The target is a restriction endonuclease from Bacteroidales, or possibly one domain of it.

Target sequence: MYSRLKIEYYKNLLRTMRVSRVNGKNNYAKPILMLSILQGINNGSIIDNRIVLTESLINTYEAFFKEYCQQSITSPIYPFYYLKGDGFYHLVGSYSRKNPSAKYLRENVEYAKLDDDLWQLLQNEEARNEIKETIINYFINPNKE

Starting minibinder sequence: SSEETLNQIIEAVARGDKEEAIRLLRNADMIKIAKVMAKYYKKAKTPKTKKIAKKLKKVFFSE

Co-folded model of the target and the binder:
Amino acid sequence: MYSRLKIEYYKNLLRTMRVSRVNGKNNYAKPILMLSILQGINNGSIIDNRIVLTESLINTYEAFFKEYCQQSITSPIYPFYYLKGDGFYHLVGSYSRKNPSAKYLRENVEYAKLDDDLWQLLQNEEARNEIKETIINYFINPNKE
Amino acid sequence: SSEETLNQIIEAVARGDKEEAIRLLRNADMIKIAKVMAKYYKKAKTPKTKKIAKKLKKVFFSE
Repeated sequence: MYSRLKIEYYKNLLRTMRVSRVNGKNNYAKPILMLSILQGINNGSIIDNRIVLTESLINTYEAFFKEYCQQSITSPIYPFYYLKGDGFYHLVGSYSRKNPSAKYLRENVEYAKLDDDLWQLLQNEEARNEIKETIINYFINPNKE
Repeated sequence: SSEETLNQIIEAVARGDKEEAIRLLRNADMIKIAKVMAKYYKKAKTPKTKKIAKKLKKVFFSE
């Protein structure tokens, strides 16, 4: 089910991720969490369309954040919550607070899920690598190409 | 243009003409139409545009 239309749609949707600014610099926490999810799919630590901030996902996120950013690590709970506004990522659970604490989110958000079509694409290694490269090239290394 | 083509697809979907929407999509530049479609999805904020966007996605990804 690897469709060129479907993958190009999601590449473009991912490019529209809204990034915030922290101390006058762009905060790449959302792209980095997405890269961490892709790594979890690649290495088998994420096997269902049911994404939880496990120790493995958090460790991957922190490693990627250190690798790609010169800022203090943004807690992964914040991109875990705020990706819900970007059109391909959906939170499951009971939550209603603006700017909730990490404790509140752990207690009220059961998991995140991607669009089923995106999840299906990401099961294909070649499609997953295209998505990974899109995120890196657009957000992390825009001048490398 | 791919914007014009997407508008034609939207109009076909809005009138319930799924066959015309599929025909237009099959004749479109897939890379360019996907880009315009992703922009449309991000801008679809009202109940009306969200309903159209859901129908478009169904046409785009139908099996």

All structures and changes in binding described here are computed, and none is measured.

Problem: Is the binder mutant A34V predicted to bind better than the starting design, the initial baseline?

Solution: No, it is predicted to be worse. A34, in binder helix 3, lies against target E8 and Y9, and the mutant has no reliably modelled binding position. The branched valine may be too bulky for this spot.

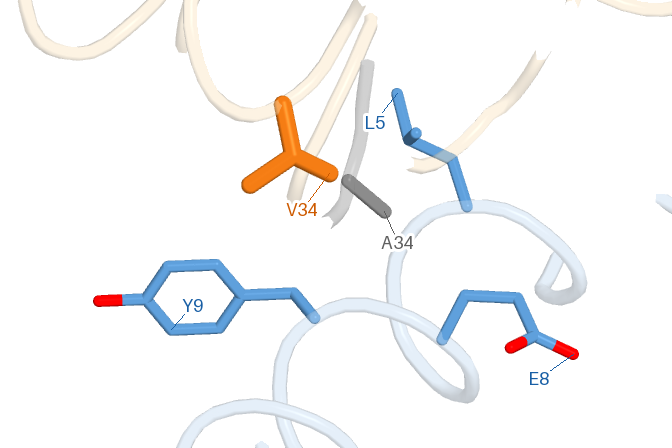
A34V beside target L5, E8 and Y9, with the old side chain gray, the new one orange and target residues blue. The close-ups each come from a single predicted structure, whose polar contacts are dashed; only those that persist from model to model count as bonds in the text.

Problem: Rank M30H against the baseline: which binds more strongly?

Solution: The mutant is predicted to be stronger and becomes the baseline. Methionine and histidine at this helix 3 position both touch target L5. The ring may fit the leucine better, but the contacts alone do not explain the gain.

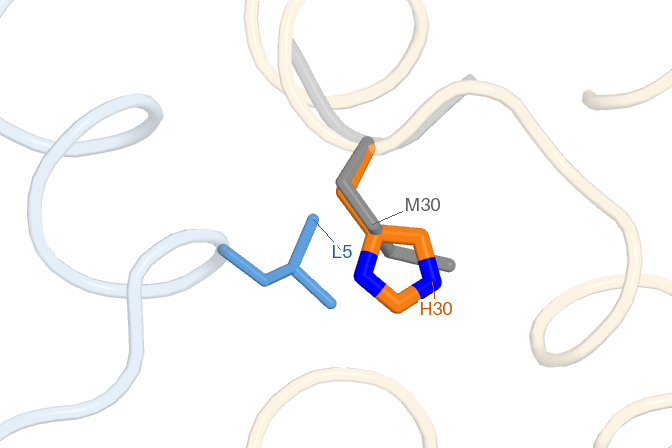
M30H beside target L5.

Problem: What is the expected affinity change for K57E with F61Y?

Solution: A large decrease. In binder helix 4, K57 touches target Y9 and forms a salt bridge with target D115, while F61 nestles among target K6, Y9, Y10 and D117. The mutant cannot be placed with confidence. Glutamate plausibly repels D115, though the tyrosine's added hydroxyl may also contribute.

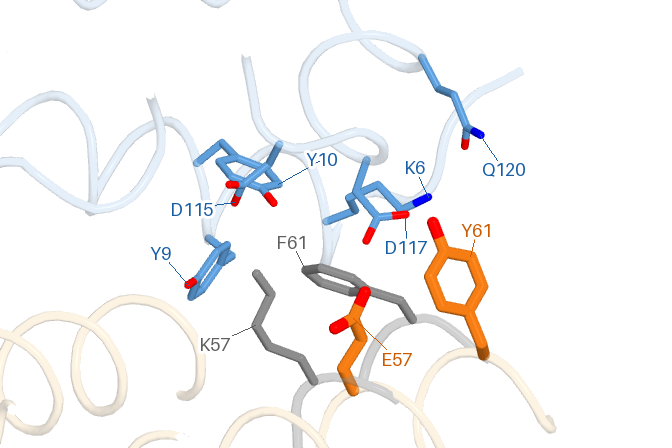
K57E and F61Y overlaid on the baseline pose, near target K6, Y9, Y10, D115 and D117.

Problem: How does A38D with F60W change affinity?

Solution: It is predicted to lower it sharply. Binder A38, in helix 3, meets target Y9, N12 and L13, and binder F60, in helix 4, rests against target L5. No dependable complex emerges for the mutant. A buried charge, an oversized ring or both could be responsible.

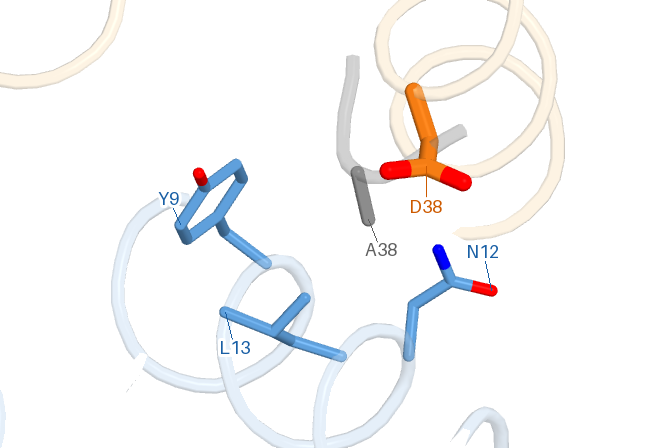
A38D with target Y9, N12 and L13.

Problem: The claim is that A34D binds better than the baseline. Agree or disagree?

Solution: Disagree; predicted binding is far worse, and the mutant's placement is uncertain. Aspartate would bring extra bulk and a negative charge to where alanine meets target Y9 and the already negative E8.

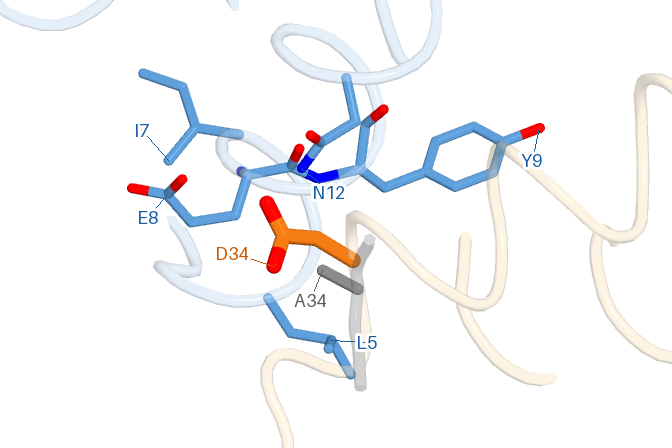
A34D overlaid on the baseline pose, near target L5, E8, Y9 and N12.

Problem: Is the mutant with L6F and E63Q predicted to be the better binder?

Solution: Yes, it is predicted to be better, and both substitutions join the baseline. Neither binder position 6, in helix 1, nor 63, at the chain's end, contacts the target steadily before or after. Altered internal packing or the loss of a negative charge might help, but the contacts offer no explanation.

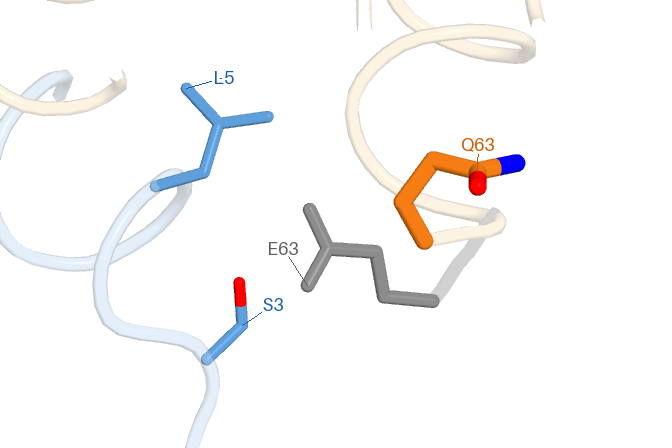
E63Q with target S3 and L5.

Problem: Rank I31K against the baseline: which binds more strongly?

Solution: The baseline is predicted to be stronger. Lysine keeps isoleucine's contact from helix 3 to target E8 but forms no salt bridge, and binder A34 loses touch with target Y9. A nearby opposite charge apparently does not make up for disturbed packing.

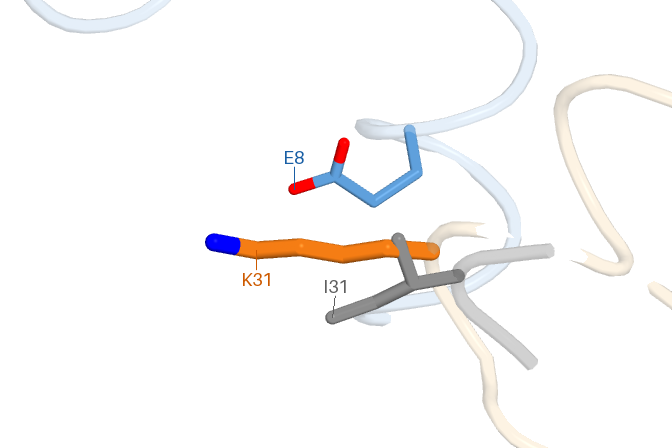
I31K beside target E8.

Problem: What is the expected affinity change for H30A with F60V?

Solution: A large decrease. Both smaller side chains still reach target L5, as the originals do, but L25 in binder helix 2 no longer does. The enclosure around the target leucine probably loosens, though the effects of the two substitutions cannot be separated.

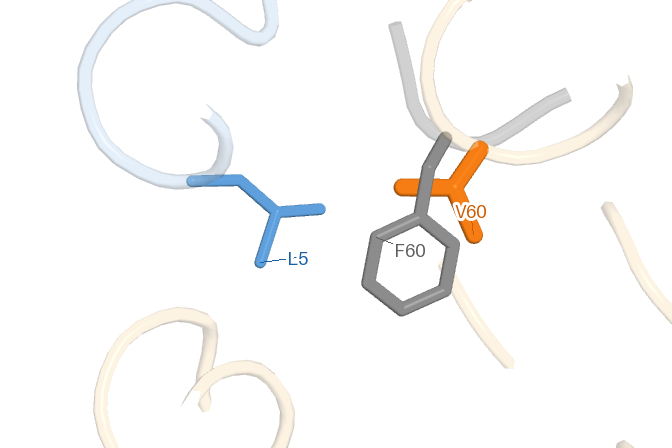
F60V beside target L5.

Problem: How does F60W alone change affinity?

Solution: Predicted affinity falls steeply. Phenylalanine lies against target L5, whereas tryptophan yields no trustworthy bound arrangement, perhaps because its larger ring does not fit. This could account for the earlier loss with A38D and F60W, leaving the effect of A38D unknown.

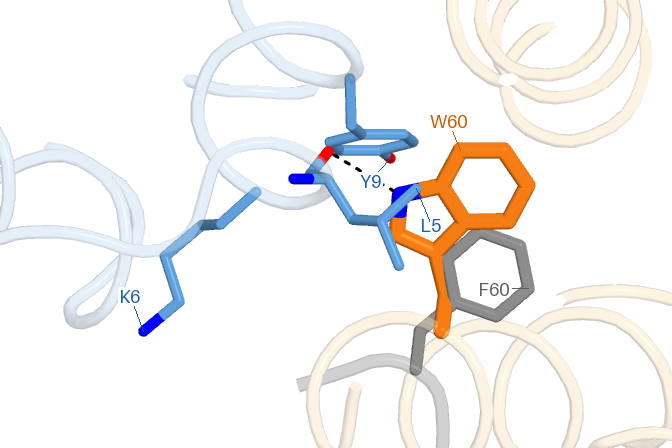
F60W with target L5, K6 and Y9.

Problem: The claim is that F61D binds better than the baseline. Agree or disagree?

Solution: Disagree; predicted binding is about equal, so F61 stays. The ring's packing against target K6, Y9, Y10 and D117 gives way to a negative charge near D117. Meanwhile, binder I31 gains contact with target R4, and binder F60 with target K6 and Y9, which may offset the loss.

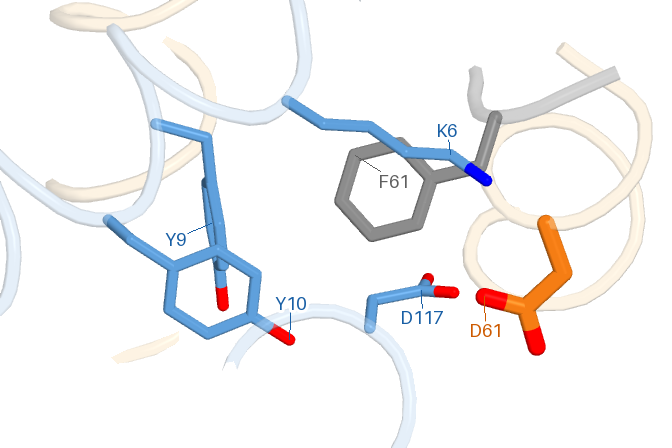
F61D with target K6, Y9, Y10 and D117.

Problem: Is the mutant with A34Y and A38S predicted to be the better binder?

Solution: No, it is predicted to be far worse. In the baseline, these alanines together cover target E8, Y9 and N12; the mutant has no convincing fit. Crowding by tyrosine would agree with A34V and A34D, but the polar serine may share the blame.

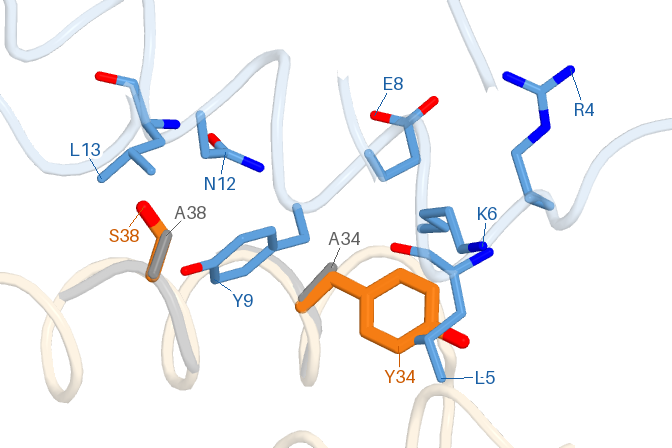
A34Y and A38S overlaid on the baseline pose, near target L5, E8, Y9, N12 and L13.

Problem: Rank A34E with Y41N against the baseline: which binds more strongly?

Solution: The baseline, by a wide predicted margin. Binder A34 and Y41, both in helix 3, touch target Y9, and the mutant's contacts cannot be assigned reliably. Glutamate would again put bulk and negative charge beside target E8, although the asparagine's effect is not isolated.

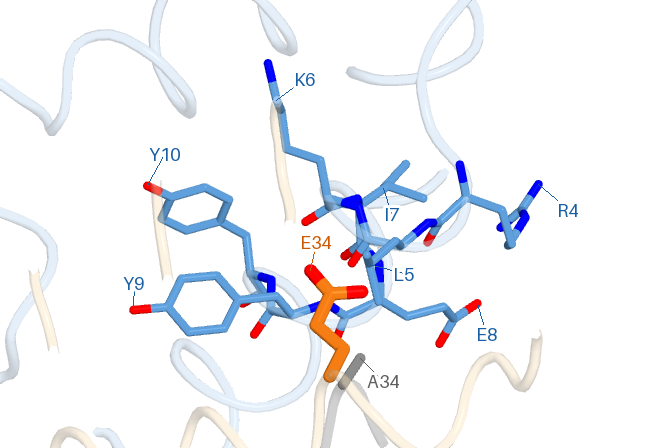
A34E overlaid on the baseline pose, near target L5, E8 and Y9.

Problem: What is the expected affinity change for K35N with F61D?

Solution: A large decrease. Binder K35, in helix 3, leans on target N12, and binder F61 on the patch around target Y10; the mutant's binding position is unresolved. Since F61D alone is tolerated, the loss points to K35N, either by itself or in combination.

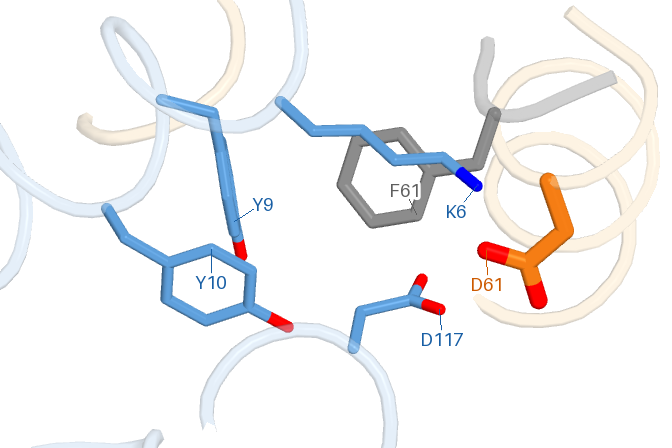
F61D from the paired mutant, with target K6, Y9, Y10 and D117.

Problem: How does Y41K with L56M change affinity?

Solution: It raises predicted affinity greatly, and both substitutions enter the baseline. Binder Y41 touches only target Y9, while K41 also reaches target L13 and G87, perhaps because its long, flexible chain can follow the surface. Binder position 56, in helix 4, has no stable target contact either way. The contacts suggest Y41K as the cause, but an indirect contribution from L56M remains possible.

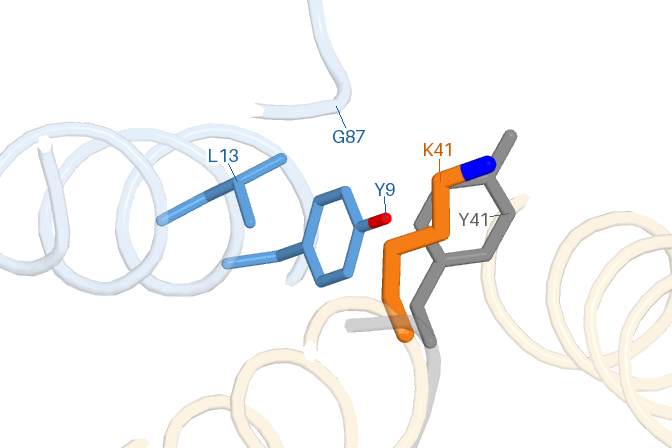
Y41K with target Y9, L13 and G87.

Problem: The claim is that K57P binds better than the baseline. Agree or disagree?

Solution: Disagree; it is predicted to bind far worse, with no well-defined complex. Binder K57 makes a hydrogen bond to target Y10 and a salt bridge to target D115. Proline's side chain can supply neither and probably also distorts helix 4.

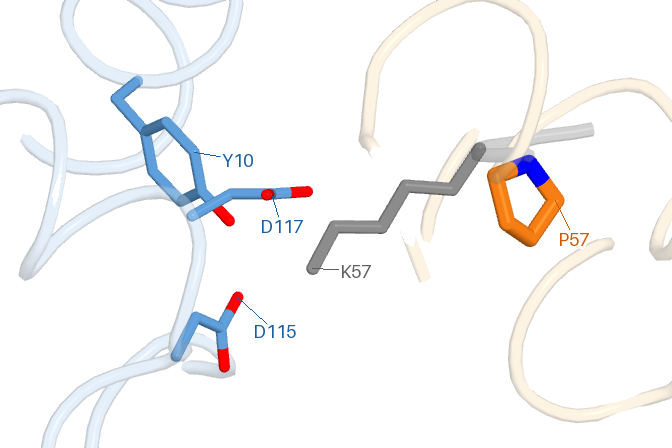
K57P with target Y10, D115 and D117.

Problem: Is the mutant with A34G and K57P predicted to be the better binder?

Solution: No, it is predicted to be far worse, and its placement is doubtful. Glycine removes the methyl group facing target E8 and Y9, while proline removes the amine that bonds to target Y10 and D115. K57P alone causes a large loss, so this says little about glycine.

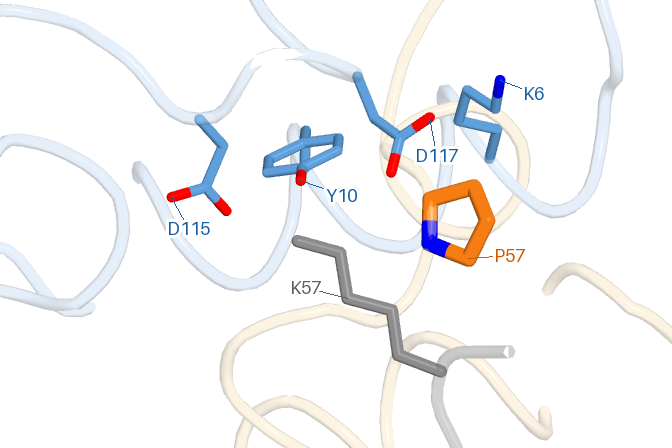
K57P overlaid on the baseline pose, near target K6, Y10, D115 and D117.

Problem: Rank K35A against the baseline: which binds more strongly?

Solution: Neither; they are predicted to be equivalent, and K35 stays. Lysine lies against target N12, which alanine only grazes, so that contact seems dispensable. The earlier loss with K35N and F61D may therefore reflect asparagine's weaker preference for helices, or the cost of changing both sites at once.

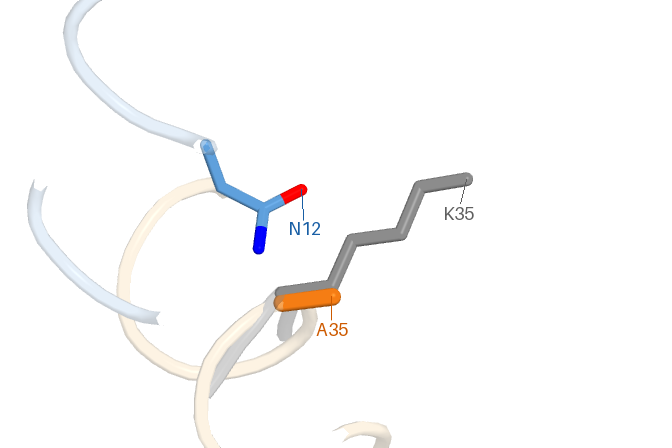
K35A beside target N12.

Problem: What is the expected affinity change for K41W with K57Y?

Solution: A large decrease. Binder K41 spans target Y9, L13 and G87, and binder K57 bonds to target Y10 and D115; the mutant gives no credible bound structure. Replacing flexible, positive chains with bulky rings may crowd the interface and forfeit the salt bridge, but neither substitution is isolated.

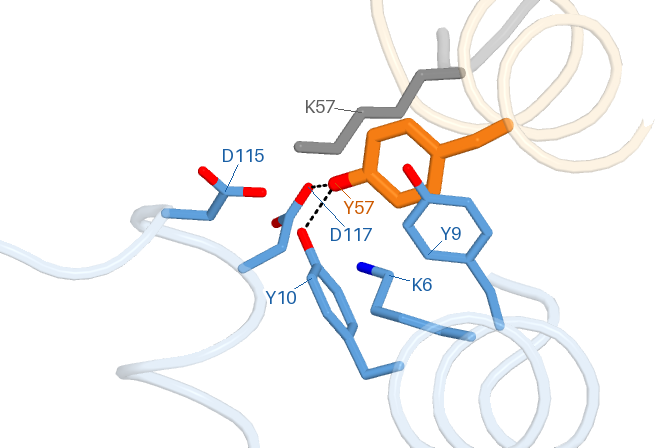
K57Y with target K6, Y9, Y10, D115 and D117.

The best design overall carries L6F, M30H, Y41K, L56M and E63Q. It is predicted to bind far better than the start, with a confidently modelled interface.

Final sequence: SSEETFNQIIEAVARGDKEEAIRLLRNADHIKIAKVMAKYKKKAKTPKTKKIAKKMKKVFFSQ

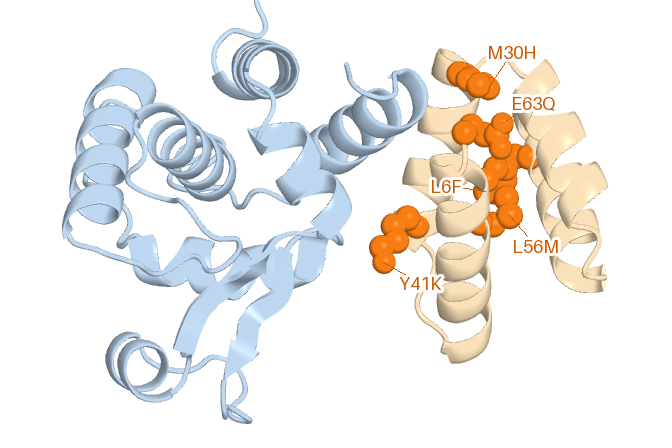
The final complex, with the target pale blue, the binder pale orange and side chains that differ from the start as orange spheres.

The predictions favor a binder whose helices 3 and 4 fit closely against the target helix running through L5, Y9 and T16. Binder L25, H30 and F60 surround target L5, with histidine preferred to methionine at 30 and phenylalanine to tryptophan at 60. Along binder helix 3, they favor isoleucine over lysine at 31 and a small alanine at 34. Binder M37 and A38 also meet target Y9, though neither is tested alone.

Binder lysines supply reach and charge. K41, introduced together with M56, extends to target L13 and G87, K57 engages target Y10 and D115, and the untested K42 bonds to target T16 and D86. Binder positions 35 and 61 look more forgiving, accepting alanine and aspartate respectively as single substitutions.

The changes to avoid in the binder, by these predictions, are larger or acidic residues at 34, tryptophan at 60, shrinking 30 and 60 together, and pairing K35N with F61D. K57 is best kept, since every mutant lacking it is predicted to bind far worse.